# A Binder for a PadR Family Regulator: Worked Steps in Interface Design

The target is a PadR family transcriptional regulator from the Terrabacteria group, possibly one domain of the full protein. PadR proteins are DNA-binding regulators of gene expression.

Target sequence: MMKDEAYLQRLLTGWEEVAKHGQLTLWVLLALKDGPKHMADIKTFIAEATNQTLMVDEKSLYRALRRYYDTEMVDYESAPGKGPDRKVYRLNSLGAELLRRFIQRNIADVFWKPAIIQLMKEEKHS

The site is mostly helical. One stretch runs from Glu5 to Ala49, a second from Leu99 to Met120, and the tail Lys121 to Glu123 is loop. Apolar and aromatic residues such as Leu12, Trp15, Trp27, Phe111 and Trp112 sit beside acidic ones such as Glu5, Glu16 and Glu122.

The binder is a 65-residue miniprotein whose N-terminal loop and first two helices face this site.

Starting sequence: SIKISKKFQKRLRKFLRRNYPLFYLGVYMVLGKEKGKELKELIFSFFRKYGKEEDLEDLNKFFSQ

Computed backbone of the complex, before any changes:
Amino acid sequence: MMKDEAYLQRLLTGWEEVAKHGQLTLWVLLALKDGPKHMADIKTFIAEATNQTLMVDEKSLYRALRRYYDTEMVDYESAPGKGPDRKVYRLNSLGAELLRRFIQRNIADVFWKPAIIQLMKEEKHS
Amino acid sequence: SIKISKKFQKRLRKFLRRNYPLFYLGVYMVLGKEKGKELKELIFSFFRKYGKEEDLEDLNKFFSQ
């Protein structure tokens, strides 16, 4: 009992760190996994997916997208017939692979640990 | 079955309540529909076990969209 709870606390602490430090990054990369998007459509995706609890301001989103471009996870093209301010962002193959590894390691692998499954599954209906 | 302190139950409930959209969509969109459905069922099972009725109402609303 105490051994199991201490182990579960370590896992939850790791999850909390992932959520705390990667929230915007994960949401933006998921928005682009859904398909190429302008900044406005990325904001809409995140707002809808979080039931309006995460409303990303443009300055923060622009800085994040610049960072993902600079680290070669995201590309963009100018939309036809639009000015240079209208970029369509997309997740490239490196970004998609890094996203997949992050989701697998930090979310899926933790949920599927036997102790977590045993904790979360109903044993019997009360 | 694993028994956990009420303090840990509240901590985990708060954490999952805030993060299940990200965890579910991440798994569903990135690792596939089957793993997403498995995670969805696990999340529902957790809130039936340790949550409140409003948690289940919010889950149903989220997953019906």

Every structure and every outcome below is computed; nothing has been measured in a laboratory. Each step alters the incumbent, the best design so far, and asks how the prediction responds.

## 1. S1N/L42Y/R48E

Ser1 lies in the binder's N-terminal loop; Leu42 and Arg48 lie on helix 2. How does the starting design respond to all three changes?

Result: The trio comes out behind in the prediction, so the start remains the incumbent. Ser1's hydrogen bond to the target's Glu123 disappears, and Arg48 gives up its packing on Glu122 as Glu48 finds no lasting partner. Tyr42 trades Phe111 for Trp112 and Ile117. A likely factor is charge: Glu48 is acidic near an acidic tail.

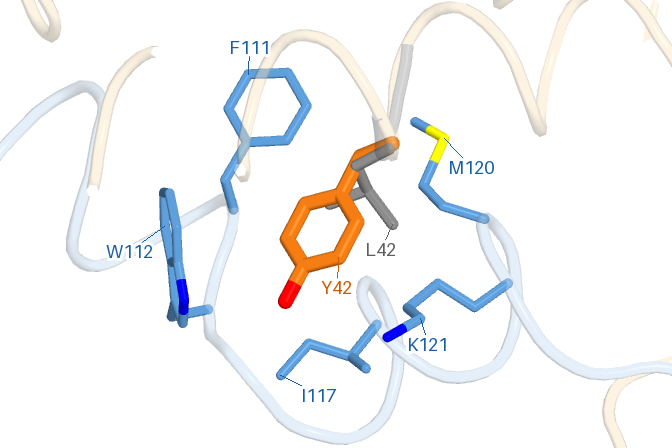
Close-up of L42Y near the target's Phe111, Trp112, Ile117, Met120 and Lys121, with the old side chain gray, the new one orange and target residues blue. Only one of the repeated predictions is pictured each time, with dashes for its possible hydrogen bonds; the text follows the consensus of the predictions, so the two can differ.

## 2. L25Y/R48Y

Leu25 is on helix 1 and Arg48 on helix 2. What happens when both become tyrosine?

Result: The pair is predicted to be tolerated, with binding about level, and the incumbent is kept. Tyr25 holds the target's Trp27 and adds Phe45 and Ala49, while Tyr48 loses Glu122. Contacts also thin out at Ser1, Ile2 and Lys49. Perhaps the aromatic gain offsets these losses.

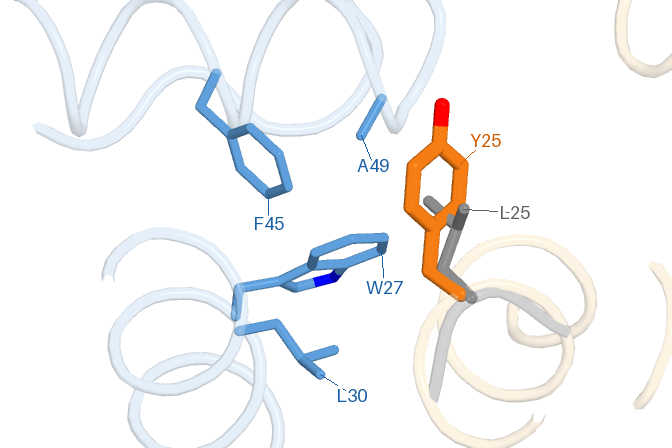
Close-up of L25Y with the target's Trp27, Leu30, Phe45 and Ala49.

## 3. L22Q/F23H

These neighbours sit on helix 1. Can the incumbent accept more polar side chains at both?

Result: Computed binding goes down by a large margin, and the incumbent stands. Before the change, Leu22 packs on the target's Leu26 and Trp27, and Phe23 on Ile107 and Phe111. The altered complex is not modelled reliably enough to read new contacts. Polar groups probably suit these apolar surroundings poorly, though the two changes cannot be separated.

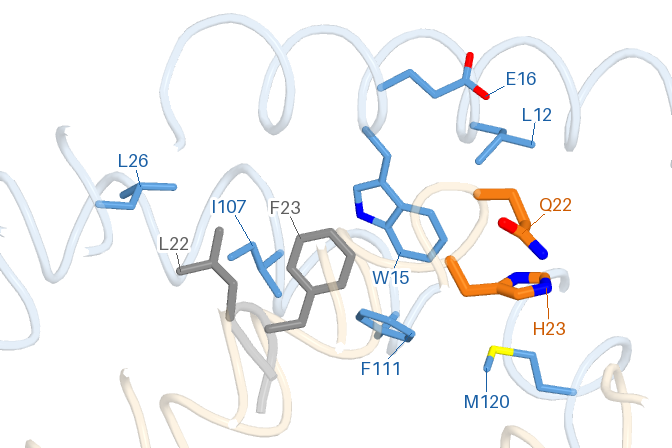
Close-up of L22Q/F23H, laid onto the earlier design's pose, with the target's Leu26, Ile107 and Phe111 among the residues drawn.

## 4. N19A/E38Q

Asn19 is on helix 1, Glu38 on helix 2. What follows from a smaller residue at one and a neutral one at the other?

Result: The pair is predicted to be advantageous and becomes the incumbent. Asn19 had only a marginal contact with the target's Ala19, and Ala19 of the binder has none that lasts. Glu38 had hydrogen-bonded to and packed on Trp112; Gln38 keeps only a light touch. Contacts are lost overall, so they do not explain the gain.

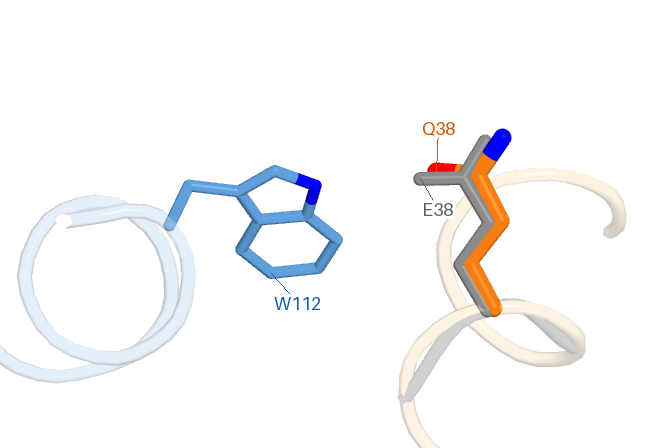
Close-up of E38Q beside the target's Trp112.

## 5. I2L/L12F

Ile2 is in the N-terminal loop and Leu12 on helix 1. How does the new incumbent take two apolar swaps?

Result: Little moves: the prediction puts the variant about level, and the incumbent is retained. Leu2 drops the target's Ala115 but reaches Asp4 and Leu8, keeping Gln118 and Leu119. Phe12 still packs on Leu12 and adds Trp15, Leu119 and Met120. Both positions stay apolar, which may be why the swap is harmless.

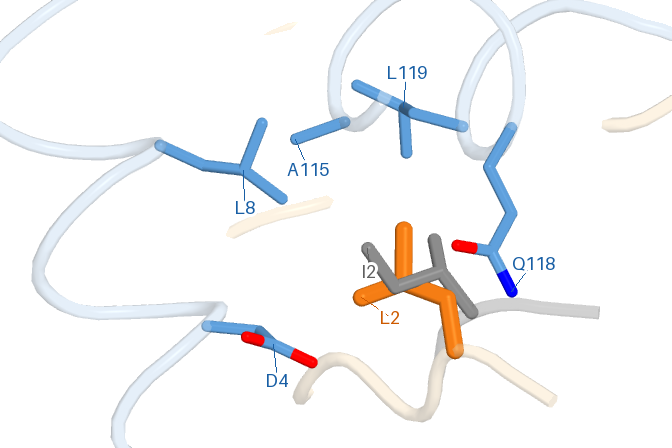
Close-up of I2L with the target's Asp4, Leu8, Ala115, Gln118 and Leu119.

## 6. F23L/G26Q/L39Q

Phe23 and Gly26 share helix 1; Leu39 is on helix 2. Does the incumbent withstand this combination?

Result: It is predicted to be severely damaging, and the incumbent does not change. Phe23 had packed on the target's Trp15, Ile107 and Phe111, and Leu39 on Phe111; Gly26 only grazed Leu30 and Ile103. No trustworthy replacement contacts emerge. Losing an aromatic and adding two polar side chains plausibly hurts, but the shares are unknown.

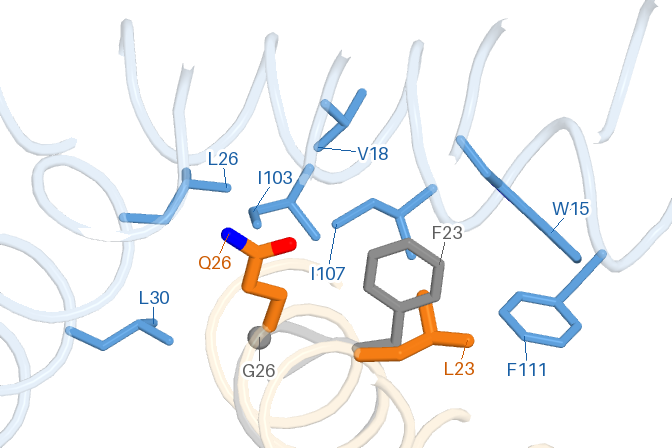
Close-up of F23L/G26Q, laid onto the earlier design's pose, with the target's Trp15, Leu30, Ile103, Ile107 and Phe111 among those drawn.

## 7. I2K/I4G/L31A

Two changes fall in the N-terminal loop and one on helix 1. What do a charge and two smaller residues do?

Result: Computed binding goes down steeply; the incumbent holds. Ile2 had covered the target's Ala115, Gln118 and Leu119, Ile4 had met Leu119, and Leu31 had met Ile103 and Gln104. The new pose is too uncertain to interpret. All three changes remove apolar bulk, a reasonable but unproven cause.

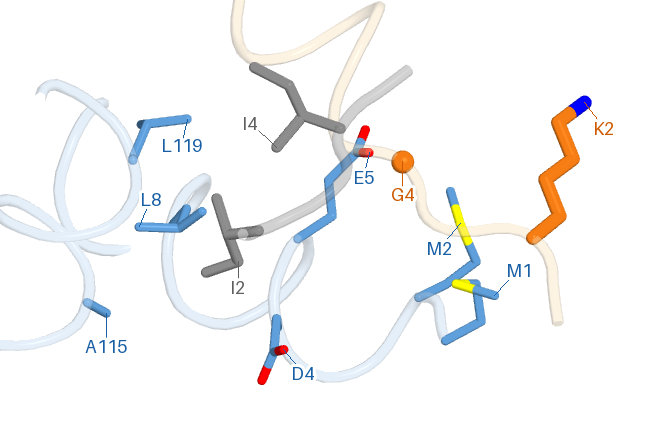
Close-up of I2K/I4G, laid onto the earlier design's pose, with the target's Asp4, Glu5, Leu8, Ala115 and Leu119 among those drawn.

## 8. R11A/L42Y/F62K

The changes fall on helices 1, 2 and 3. How does the incumbent fare without Arg11, Leu42 and Phe62?

Result: The variant comes out far behind in the prediction and is set aside. Arg11 had packed on the target's Leu12, hydrogen-bonded to Thr13 and formed a salt bridge with Glu16. Leu42 had packed on Met120 and Lys121, and Phe62 had just brushed Ala49. The variant's contacts cannot be read with confidence. Alanine cannot replace arginine's charge, one probable contributor.

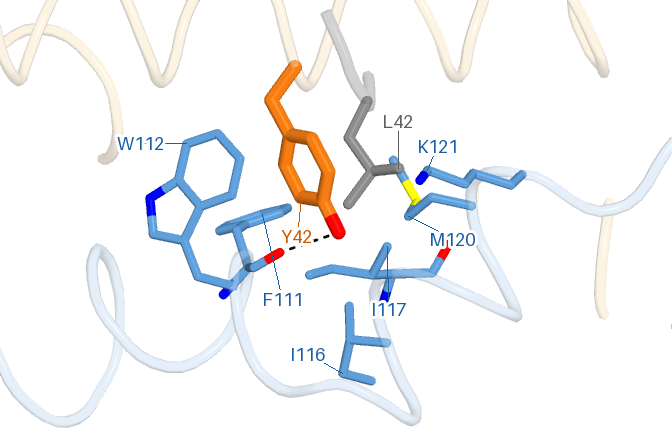
Close-up of L42Y with the target's Phe111, Trp112, Ile116, Ile117, Met120 and Lys121.

## 9. I2H/L39V/Y50V

Position 2 is in the N-terminal loop; 39 and 50 are on helix 2. What does the incumbent gain or lose here?

Result: Computed binding goes up, and this design takes over as the incumbent. His2 retains only a faint contact with the target's Gln118, and Val50 loses Leu119. Val39, however, keeps Phe111 and adds Trp112. Elsewhere Ile4 reaches Leu8, Phe8 reaches Leu119 and Leu12 reaches Trp15. These gains may outweigh the losses, but no single change can be credited.

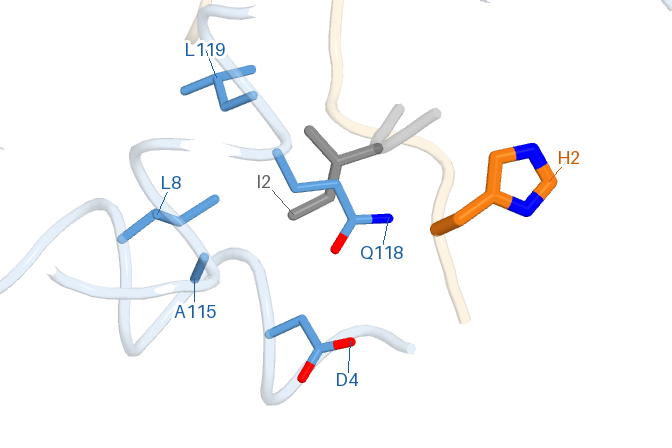
Close-up of I2H with the target's Asp4, Leu8, Ala115, Gln118 and Leu119.

## 10. L12A/Q38R/L42Q

Leu12 is on helix 1; Gln38 and Leu42 are on helix 2. Can the updated incumbent absorb these changes?

Result: No: the set is predicted to be highly damaging, and the incumbent remains. Leu12 had packed on the target's Leu12, Trp15 and Leu119; Gln38 on Trp112; and Leu42 on Phe111, Trp112, Ile117, Met120 and Lys121. The replacements have no dependable pose. Two leucines' worth of apolar packing is put at risk, a likely part of the problem.

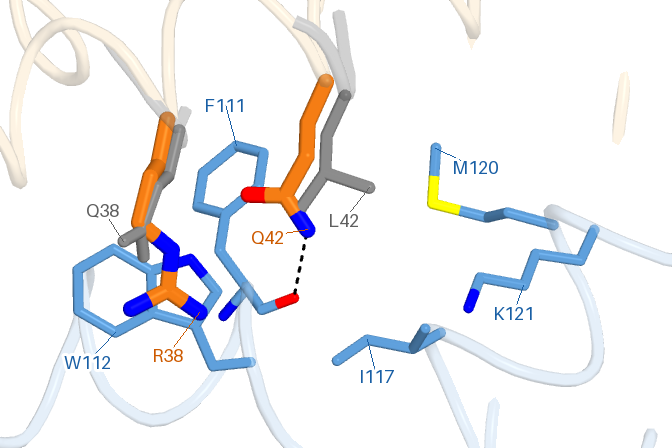
Close-up of L42Q/Q38R with the target's Phe111, Trp112, Ile117, Met120 and Lys121.

## 11. S1M/L12K

Ser1 begins the N-terminal loop, and Leu12 is on helix 1. What do a longer apolar residue and a lysine bring?

Result: A large predicted loss, leaving the incumbent in place. Ser1 had no lasting target contact, whereas Leu12 had packed on the target's Leu12, Trp15 and Leu119. The new contacts are unresolved. Lysine's charge probably fits badly among those apolar partners.

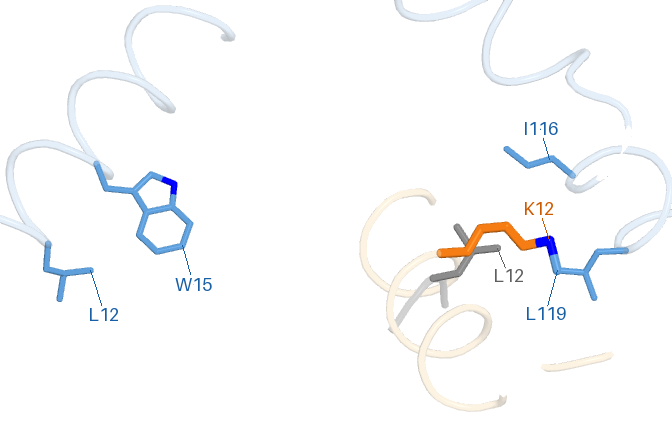
Close-up of L12K with the target's Leu12, Trp15, Ile116 and Leu119.

## 12. F23I/G26A

Both positions are on helix 1. Is a branched aliphatic at 23, with a methyl group added at 26, acceptable?

Result: The prediction turns much worse, and the incumbent survives. Ile23 keeps the target's Ile107 and Phe111 but loses Trp15; Ala26 gains packing on Leu30 and Ile103. Phe15, Leu22 and Val27 each lose a contact. Isoleucine lacks Phe23's aromatic ring, which may matter beside Trp15.

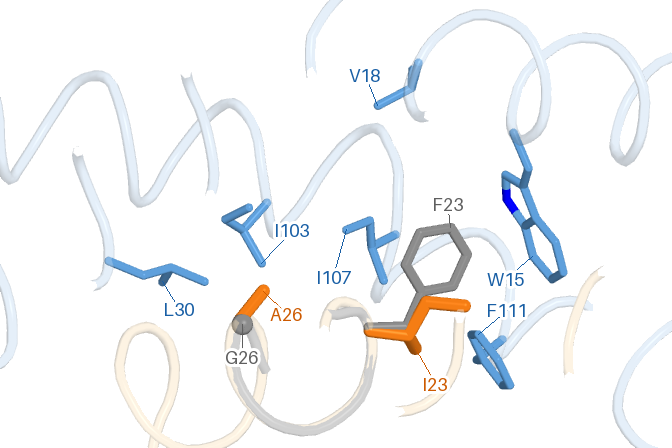
Close-up of F23I/G26A with the target's Trp15, Val18, Leu30, Ile103, Ile107 and Phe111.

## 13. F8R/F15H/L42N

Phe8 and Phe15 are on helix 1, Leu42 on helix 2. How does the incumbent respond to three more polar residues?

Result: Computed binding falls heavily, so nothing is carried forward. Phe8 had packed on the target's Glu5, Leu8, Gln9, Leu12 and Leu119, and Phe15 on Leu12, Trp15, Glu16 and Ala19. Leu42 had its broad contact around Phe111 and Trp112. The variant yields no reliable contacts; lost apolar character is the simplest inference.

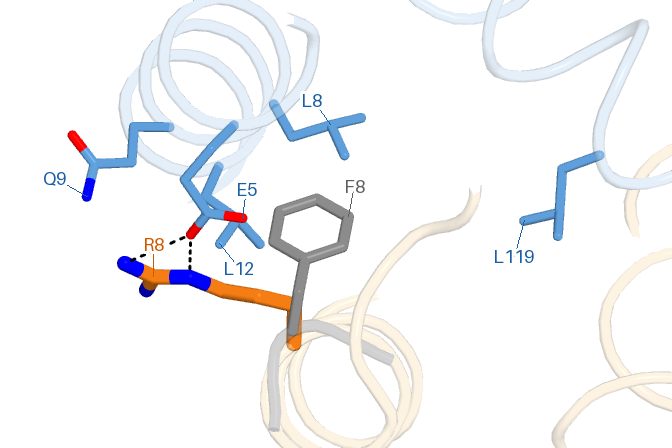
Close-up of F8R with the target's Glu5, Leu8, Gln9, Leu12 and Leu119.

## 14. R11V/F46W

Arg11 is on helix 1 and Phe46 on helix 2. Can valine and tryptophan stand in for them?

Result: The pair is predicted to be strongly damaging, and the incumbent stays. Arg11 had its salt bridge with the target's Glu16, its hydrogen bond to Thr13 and packing on Leu12. Phe46 had packed on Met120, with a backbone-to-backbone hydrogen bond there too. The new arrangement is unclear. Valine cannot supply the charge that pairs with Glu16, a plausible cost.

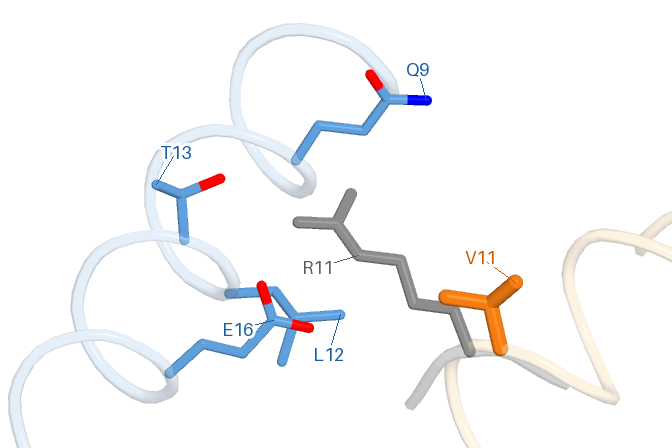
Close-up of R11V, laid onto the earlier design's pose, with the target's Gln9, Leu12, Thr13 and Glu16.

## 15. S5G/F15L/V27I

Ser5 is in the N-terminal loop; Phe15 and Val27 are on helix 1. Are these modest-looking swaps neutral?

Result: They come out far behind in the prediction; the incumbent is unchanged. Ser5 had bonded to the target's Glu5 through both backbone and side chain, Phe15 had packed on Leu12, Trp15, Glu16 and Ala19, and Val27 on Ala108. No new contact can be trusted. Glycine has no side chain to hydrogen-bond, and leucine no aromatic ring; either could contribute.

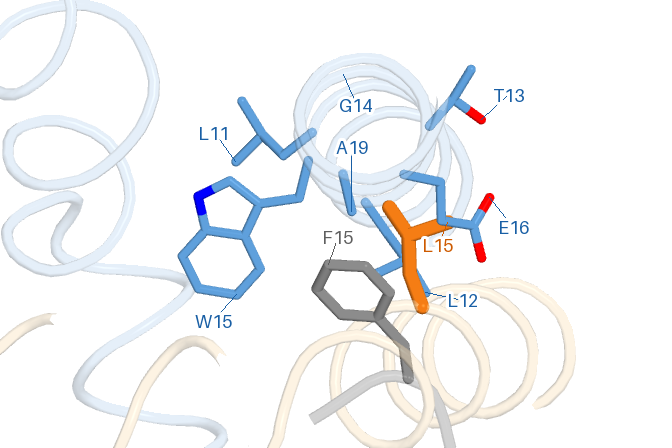
Close-up of F15L, laid onto the earlier design's pose, with the target's Leu12, Trp15, Glu16 and Ala19 among those drawn.

## 16. I4Y/F15N/L42M

One change is in the N-terminal loop, one on helix 1 and one on helix 2. What becomes of the contacts?

Result: Predicted binding drops greatly, and the incumbent persists. Tyr4 keeps the target's Leu119 but not Glu5 or Leu8. Asn15 keeps only Glu16, losing Leu12, Trp15 and Ala19. Met42 holds Phe111, Trp112 and Met120 but not Ile117 or Lys121. Small, polar Asn15 is a likely weak point, though not an isolated one.

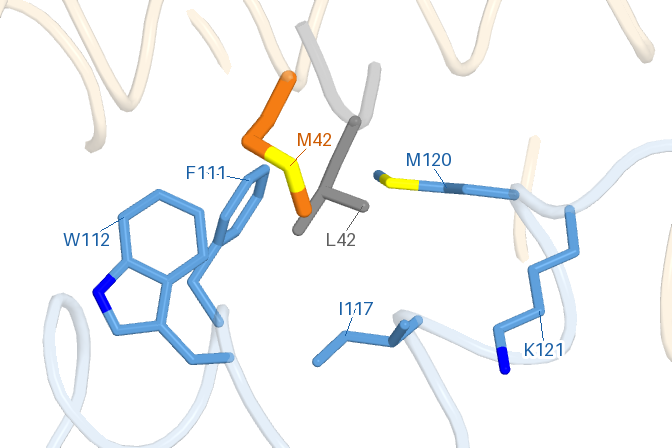
Close-up of L42M with the target's Phe111, Trp112, Ile117, Met120 and Lys121.

## 17. F23N/L31F

Both residues are on helix 1. Does an added aromatic at 31 make up for a polar residue at 23?

Result: It does not: the pair is predicted to be very damaging, and the incumbent continues. Phe23 had packed on the target's Trp15, Ile107 and Phe111, and Leu31 on Ile103 and Gln104. The variant's contacts are indeterminate. Asparagine is probably too polar for Phe23's surroundings.

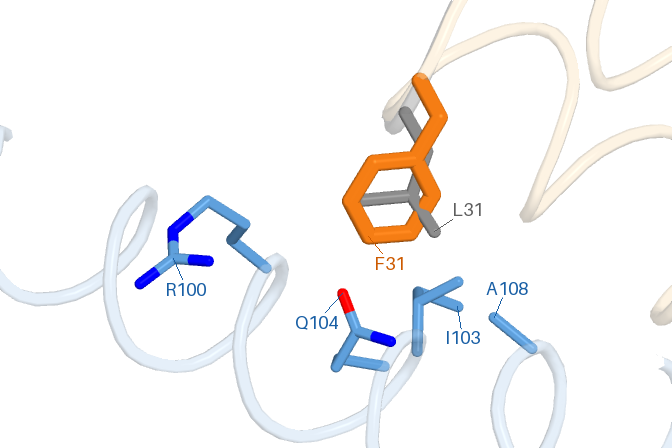
Close-up of L31F with the target's Arg100, Ile103, Gln104 and Ala108.

## 18. F15P/Q38I/I43E

Phe15 is on helix 1; Gln38 and Ile43 are on helix 2. How does the incumbent take a proline, an isoleucine and a glutamate?

Result: The prediction is again much worse, and the incumbent keeps its place. Phe15 had packed on the target's Leu12, Trp15, Glu16 and Ala19, Gln38 on Trp112, and Ile43 had lightly met Phe111 and Met120. The resulting pose is not dependable. Proline commonly disrupts helices, so it may be a large part of the loss.

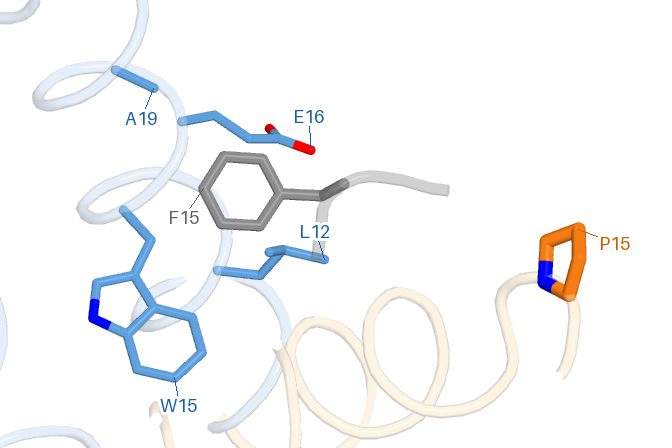
Close-up of F15P, laid onto the earlier design's pose, with the target's Leu12, Trp15, Glu16 and Ala19.

## The final design

The overall best is the design from step 9, carrying I2H/N19A/E38Q/L39V/Y50V. It is predicted to bind better than the start, with a confidently modelled interface.

Final sequence: SHKISKKFQKRLRKFLRRAYPLFYLGVYMVLGKEKGKQVKELIFSFFRKVGKEEDLEDLNKFFSQ

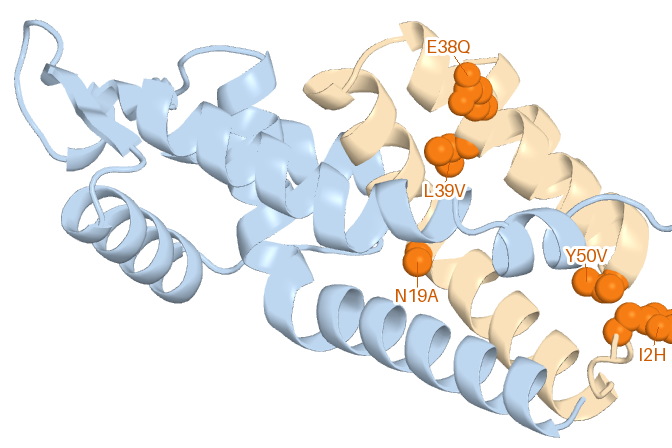
The whole final complex, with the target pale blue, the binder pale orange and the side chains that differ from the start as orange spheres.

## What this target wants from a binder

Every step combines changes, so these lessons are what the predictions favor, not proof about single residues.

The core is helix 1 of the binder. Phe15 and Phe23 meet the target's Trp15 and its apolar neighbours, and every replacement tried at either position belongs to a far worse variant, including aliphatic ones. Keep both aromatic. Phe8 likewise looks best left large and apolar. Position 12 accepts leucine or phenylalanine, while alanine and lysine appear only in heavy losses.

On helix 2, Leu42 spans the target's Phe111 to Lys121. Tyrosine, glutamine, asparagine and methionine all accompany losses there, so leucine is the safest choice. Position 39 suits an apolar residue: valine belongs to an improved design, glutamine to a failed one.

Polar contacts matter at the edges. Arg11 offers a positive charge to the target's Glu16, and both neutral substitutes occur in far worse variants. Ser5 bonds to Glu5 and is worth keeping. Near the acidic tail, Arg48 pairs with Glu122 in the final model; tyrosine is tolerated there, while glutamate appears in a worse variant.

Some positions allow more freedom. Position 25 takes leucine or tyrosine, and position 2 takes isoleucine, leucine or histidine, though lysine there accompanies a large loss. Above all, avoid placing polar or charged side chains in the apolar core, shrinking its large residues, or putting proline in helix 1.